The site on desulfoferrodoxin posed a mixed chemical problem: acidic and basic side chains on its loops lay close to aromatic and aliphatic ones, so a binder had to accommodate charges and greasy surface together. The starting point was a helical minibinder of 66 residues. All structures and binding outcomes here were computed, and none was tested by experiment.

Target sequence: MTQLREVYYCEKCGNVVEVLNEGAPALVCCGVPMEKLEAKTEDASTEKHVPFVQEVEGGVLVKVGQNQAHPMLENHYIKFIEVVRKDKVYRLELKPNDMPEGFFPVKKEDIIEVREWCNLHGFWKS

Starting binder: GPERDFTPAQIAAVEEIFEREDRFAANALIRQREREEGISARAALRLRRRLYRKFGKEEVLARLDQ

Computed backbone of the complex, before any changes:
């Protein structure tokens, strides 16, 4: 059974999907079950993947990472940042050469999870 | 289509990335080589199985064998 907001990955083609309605016992892509991703919370390299949440006027500024900006190169970048709250998900879609950050009009106390996808290093959360 | 395979140098590069970084980065490199050089899906699957066996990723390996 899938659960709402779970993120699944196919290593063969690179598809990343998010569950908007829970159902099927398995999602299949490229002939095999997709992998349910567990977001990582600890950086293991010199690159900073764990998103950092800073309260600002009107909401939050989310940065990837806190002290050093993650690369935003054509072949290595943060593709999206999501801010999850009880009844809503905000998703900022980023492109190469964008800053790895975004403003979200949500109080920090209402945030359940902040997570991001790096096209080379996978799924991360604060 | 024609079955093309990774060269020994390409295999070594993917193995190094897998060990030094992670399997997501290694798989991105595999997919890049598939696109750029026309490497077959079968060859890519063989390399993935080799990696997962070498680095002890048995749960992932079992999923691929379904």
């Amino acid at each position: 059974m899938t659960q709402l907001r779970e993120v699944y990955y196919c290593e063969k083609c690179g598809n990343v999907v998010e569950v908007l309605n829970e159902g099927a016992p398995a999602l299949v892509c490229c002939g095999v079950p997709m992998e349910k991703l567990e977001a990582k919370t600890e950086d293991a390299s010199t690159e900073k993947h764990v998103p950092f949440v800073q309260e600002v006027e009107g909401g939050v500024l989310v940065k990837v990472g806190q002290n050093q900006a993650h690369p935003m190169l054509e072949n290595h970048y943060i593709k999206f940042i999501e801010v999850v709250r009880k009844d809503k998900v905000y998703r900022l879609e980023l492109k190469p050469n964008d800053m790895p950050e975004g403003f979200f009009p949500v109080k920090k106390e209402d945030i359940i999870e902040v997570r991001e996808w790096c096209n080379l290093h996978g799924f991360w959360k604060s | 289509g024609p079955e093309r395979d990774f060269t020994p140098a390409q295999i070594a590069a993917v193995e190094e990335i897998f060990e030094r970084e992670d399997r997501f980065a290694a798989n991105a490199l595999i997919r890049q080589r598939e696109r750029e050089e026309g490497i077959s899906a079968r060859a890519a699957l063989r390399l993935r199985r080799r990696l997962y066996r070498k680095f002890g990723k048995e749960e992932v390996l079992a999923r691929l064998d379904q």

Each variant was made from the current lead, initially the starting binder, and compared with it. Mutations always refer to the binder.

## Arg23→Met

Arg23, in helix 2, formed a salt bridge with the target's Glu35. Changing it to methionine appeared highly detrimental to predicted binding, and the mutation was dropped. The variant could not be placed reliably on the target. Methionine is long but uncharged, so the missing ion pair was a likely cause.

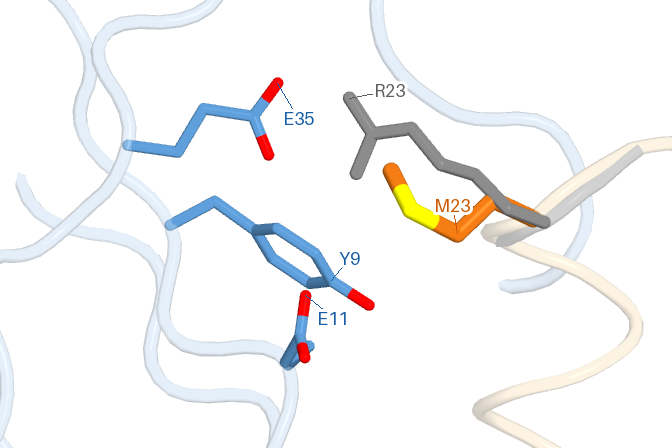
Arg23→Met overlaid on the earlier design's pose, with the old side chain in gray, the new one in orange, and target Tyr9, Glu11 and Glu35 in blue. In every panel, a dashed line is a polar contact in that particular model; the text goes by what most predictions agree on, which may be fewer bonds.

## Ala25→His

Ala25, in helix 2, made a backbone-to-backbone hydrogen bond with the target's Leu120. Predicted binding after the change to histidine was far worse than the current lead's, so alanine stayed. No convincing bound arrangement emerged. With the two backbones so close, there may have been no room for an imidazole ring.

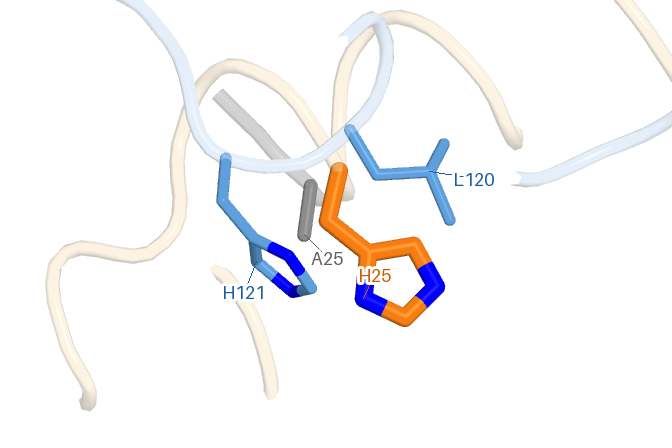
Ala25→His beside target Leu120 and His121.

## Leu64→Phe

Leu64, in helix 4, only grazed the target's Glu11, Lys12 and Val32. Carrying phenylalanine here, the modelled complex appeared less stable, and the variant was set aside. The ring rested against Glu11, while the binder's Gln66 lost contact with target Pro33. The added bulk may have displaced the end of the binder.

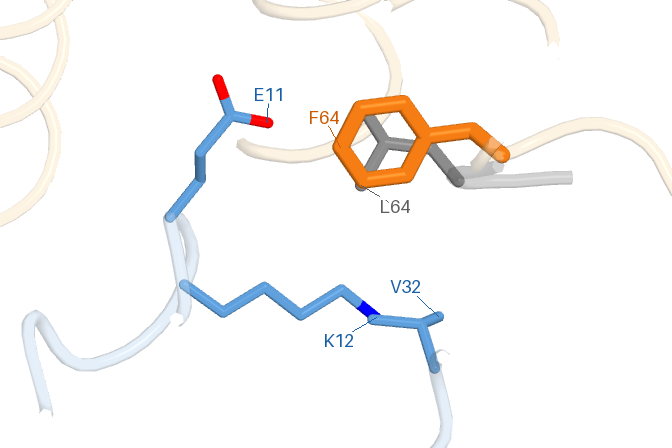
Leu64→Phe with target Glu11, Lys12 and Val32.

## Arg23→Asn

Asparagine replaced the arginine that paired with target Glu35. The computed effect on binding was strongly negative, and the lead was unchanged. As with methionine, no dependable complex was found. Neither a greasy chain nor a short amide had substituted for arginine, suggesting that the position needed positive charge with enough reach.

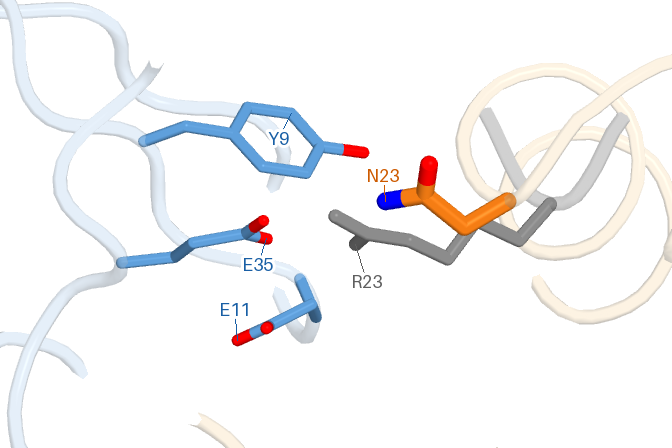
Arg23→Asn with target Tyr9, Glu11 and Glu35.

## Asn27→Ile

Asn27, in helix 2, lay lightly against the target's Tyr9 and Glu11. According to the prediction, the isoleucine variant bound far worse than the current lead, and it was discarded. Its position on the target was uncertain. Such faint original contacts did not explain the loss, although a branched hydrocarbon may have fitted poorly beside these polar groups.

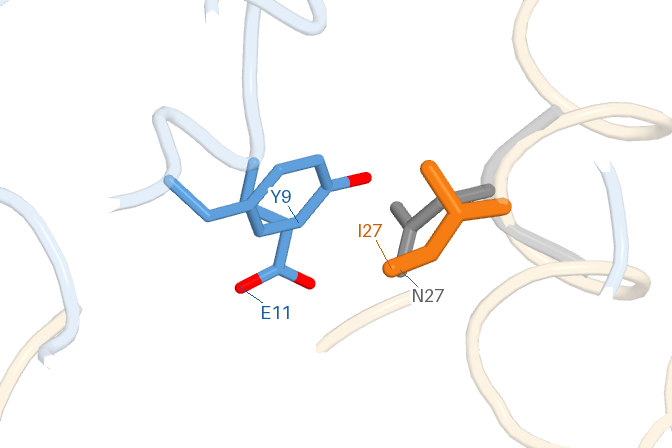
Asn27→Ile near target Tyr9 and Glu11.

## Asp22→Gly

Asp22, in the loop before helix 2, leaned on the target's His121. With glycine in its place, predicted affinity rose, and this variant became the current lead. Gly22 made no lasting target contact, but the binder's Ala25 now nestled against target Leu120. Removing the side chain, or freeing the loop backbone, probably let the start of helix 2 settle more closely.

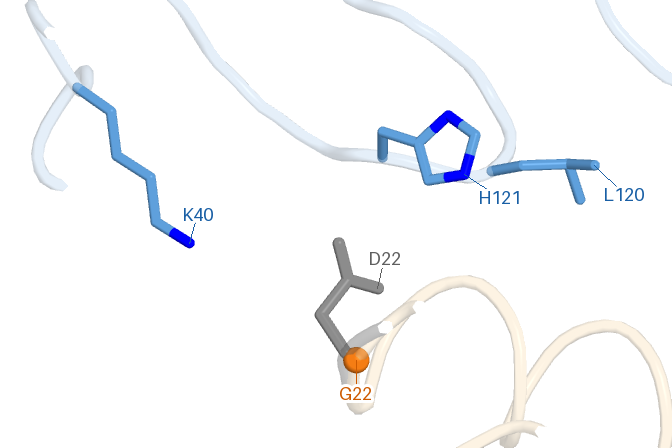
Asp22→Gly with target Lys40, Leu120 and His121.

## Glu3→Asp

Glu3, in a loop near the binder's N-terminus, had no persistent contact with the target. Shortening it to aspartate appeared inconsequential for predicted binding, and the change was not kept. Asp3 likewise stayed clear of the target and preserved the charge, which presumably left the interface undisturbed.

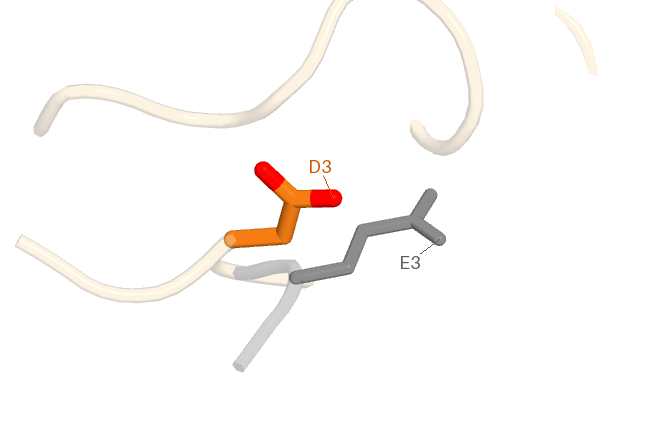
Glu3→Asp, with no target residue near enough to draw.

## Arg31→Pro

Arg31, in helix 2, hydrogen-bonded to the target's Tyr9 and the backbone of Glu11, and lay along Lys12, Cys13 and Gly14. Modelled binding after the switch to proline was far worse than the current lead's, so arginine remained. The variant had no trustworthy docked position. Proline removed the side-chain hydrogen-bond donors and probably distorted the helix too, two effects this variant could not separate.

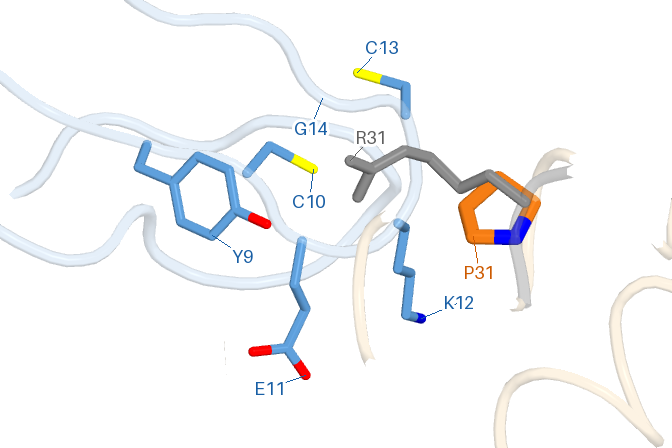
Arg31→Pro overlaid on the earlier design's pose, with target residues Tyr9 through Gly14.

## Gln32→Glu

Gln32, also in helix 2, did not consistently touch the target. Carrying glutamate instead, the predicted complex appeared about as stable as the current lead, which was retained. Glu32 found no target partner either, so the added charge apparently sat too far from the interface to matter.

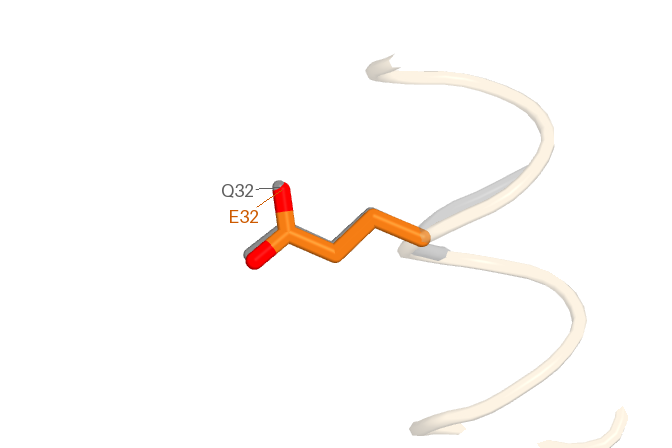
Gln32→Glu, with no target residue within drawing range.

## Arg63→Tyr

In the current lead, Arg63 of helix 4 formed a salt bridge with target Glu11, hydrogen-bonded to the Pro33 backbone, and pressed against Pro33 and Glu35. The predicted effect of tyrosine on binding was strongly negative, and it was not adopted.

Tyr63 lay along target Pro33, Met34 and Glu35 and hydrogen-bonded to their backbone. However, the salt bridge was gone, and the binder's Arg48 came away from target Lys12. Neutral contacts seemingly could not replace a positive charge beside these glutamates.

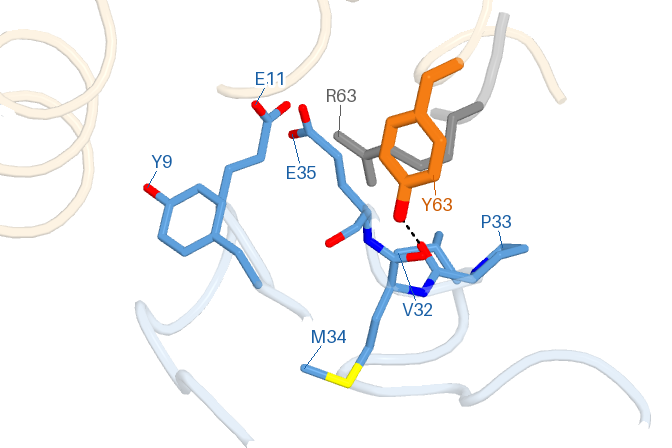
Arg63→Tyr with target Tyr9, Glu11 and Val32 through Glu35.

## Leu64→His

Leu64, which rested on target Glu11 in the current lead, was changed to histidine. According to the prediction, this variant bound worse, and leucine was kept. His64 made no stable target contact, the binder shifted, and its Arg63 and Gln66 no longer lay against target Pro33. Both rings tried here had cost the Gln66 contact, suggesting that leucine helped seat the binder's C-terminal end.

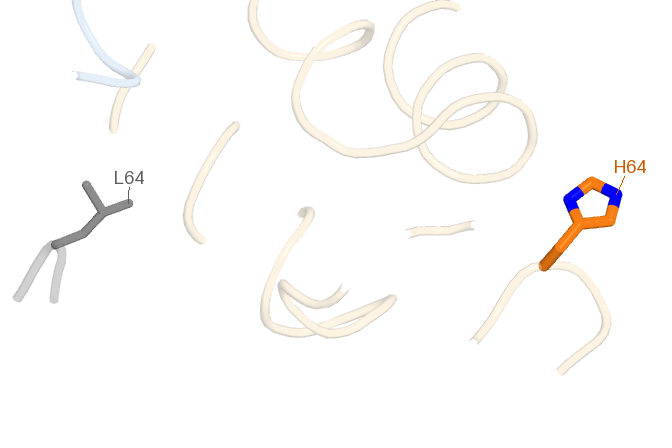
Leu64→His with the old binder overlaid on the new pose and no target residue close enough to draw.

## Arg48→Asn

Arg48, in helix 3, hydrogen-bonded to the backbone of target Glu11 and lay against Glu11 and Lys12. With asparagine there, predicted affinity fell sharply, and the lead stood.

Asn48 scarcely reached Glu11, and other contacts rearranged. The binder's Arg23 gained a salt bridge to Glu11, and its Asn27 gained hydrogen bonds to Tyr9 and Glu11. Meanwhile, Arg31 lost its hydrogen bonds to those same target residues, and Phe24 left target His121. The long arginine had probably held the target loop in register with helix 2.

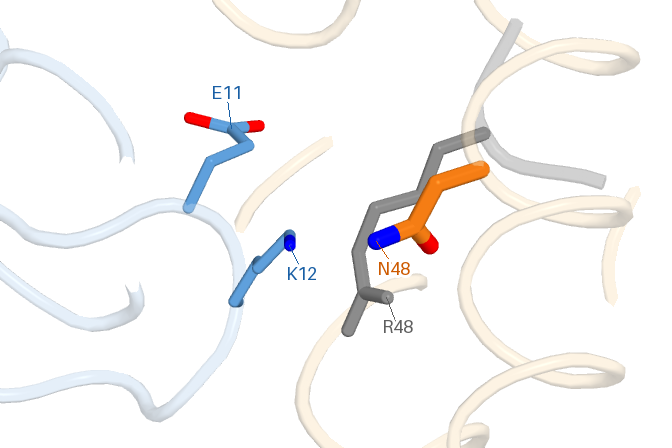
Arg48→Asn beside target Glu11 and Lys12.

## Ala25→Ile

Ala25, now both hydrogen-bonded to and nestled against target Leu120, was changed to isoleucine. This appeared very detrimental to predicted binding and was not carried forward. Both interactions with Leu120 survived, and the binder's Arg23 even gained a salt bridge with target Glu11, so the contacts did not explain the result. Crowding was plausible, as it had been for histidine.

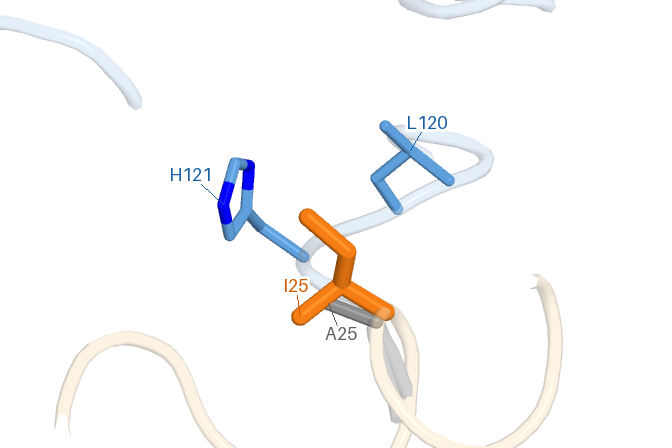
Ala25→Ile with target Leu120 and His121.

## Glu34→Gln

Glu34, in helix 2, just brushed the target's Lys12. Computed binding after the change to glutamine was on par with the current lead's, and glutamate stayed. Gln34 touched Lys12 just as lightly. Glu34 had formed no salt bridge, which probably explained why its charge was dispensable.

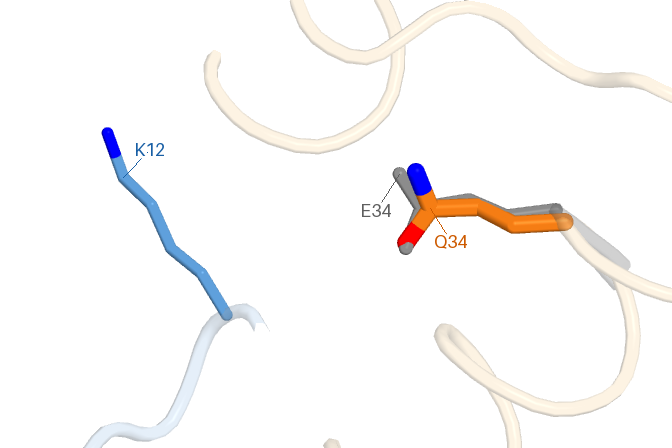
Glu34→Gln near target Lys12.

## Leu45→Asp

Leu45, in helix 3, made only glancing contact with target Lys12. Carrying aspartate, the modelled complex appeared more stable, and this variant became the current lead.

Asp45 sat against Lys12 and formed a salt bridge with it. The binder's Arg48 lost its hydrogen bond to the target's Glu11 backbone, and its Tyr52 no longer pressed on Glu11, though it still hydrogen-bonded to it. Giving the lysine a charged partner apparently outweighed those losses.

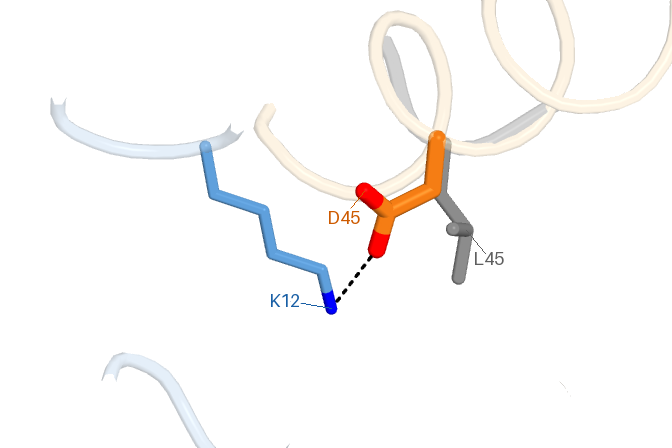
Leu45→Asp beside target Lys12.

## Phe24→Trp

Phe24, in helix 2, sat among the target's Tyr9, Leu37, Trp117, His121 and Gly122. The predicted effect of tryptophan on binding was strongly negative, so phenylalanine was retained. Trp24 touched only Tyr9 and Gly122, although the binder's Tyr52 again pressed on target Glu11. The larger indole probably could not enter the hollow that the phenyl ring had filled.

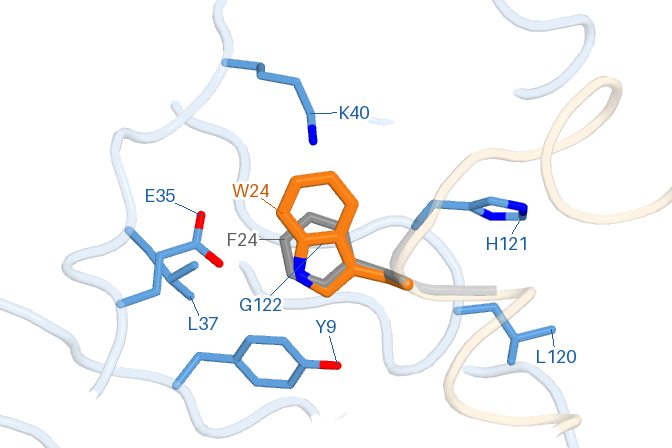
Phe24→Trp with target Tyr9, Glu35, Leu37, Lys40 and Leu120 through Gly122.

## Ala25→Val

Valine replaced the alanine that met target Leu120 through backbone and side chain. According to the prediction, this variant bound far worse than the current lead, and it was dropped.

Val25 kept both interactions. The binder's Tyr52 regained its close fit against target Glu11 while Asn27 lost its own, changes that hardly accounted for the outcome. Histidine, isoleucine and valine had all fared poorly, suggesting little room for anything larger than a methyl group.

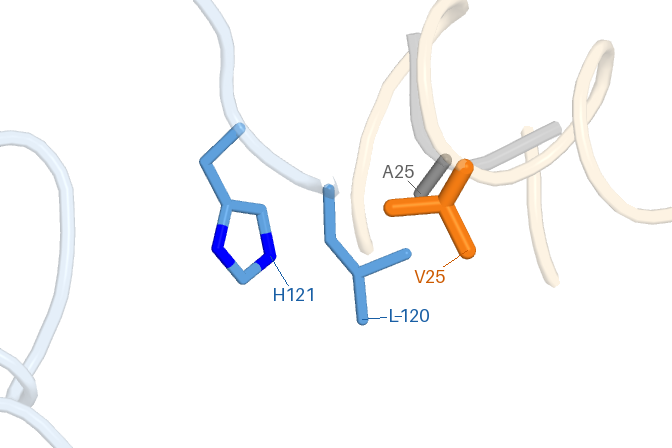
Ala25→Val with target Leu120 and His121.

## The final design

The best design carried Asp22→Gly and Leu45→Asp. It was predicted to bind far better than the starting binder, with a confidently modelled interface.

Final binder: GPERDFTPAQIAAVEEIFEREGRFAANALIRQREREEGISARAADRLRRRLYRKFGKEEVLARLDQ

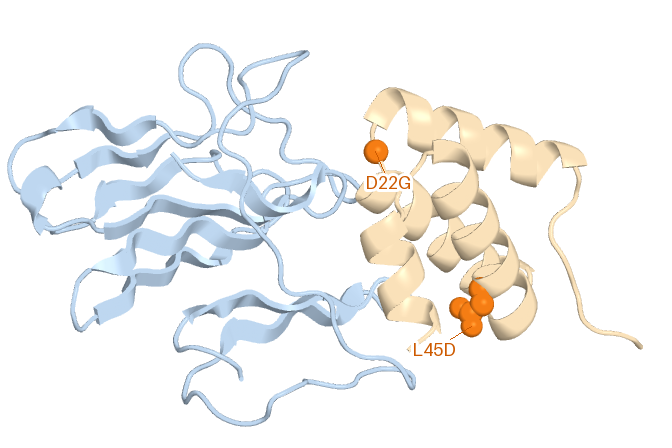
The final complex, with the target in pale blue, the binder in pale orange, and the side chains that differ from the start as orange spheres.

## What the target wanted

Near the target's Trp117 and Leu120, the predictions favored a close fit: phenylalanine at binder position 24 in the hollow, alanine at 25 against Leu120, and glycine at 22 in the preceding loop.

Around the charged loops, they favored long, positive side chains. Arg23 paired with target Glu35 and Arg63 with Glu11, while Arg31 and Arg48 lay along the Glu11–Lys12 loop. A carboxylate at binder position 45 complemented target Lys12. Asn27 and Leu64 were preferred to their tested replacements, whereas conservative changes at 3, 32 and 34 made little difference. The binder's Glu21, Tyr52 and Gln66 also touched the target but were never varied.

The predictions argued against enlarging positions 24 or 25, replacing interface arginines with neutral residues, putting proline at 31 or isoleucine at 27, and placing an aromatic ring at 64.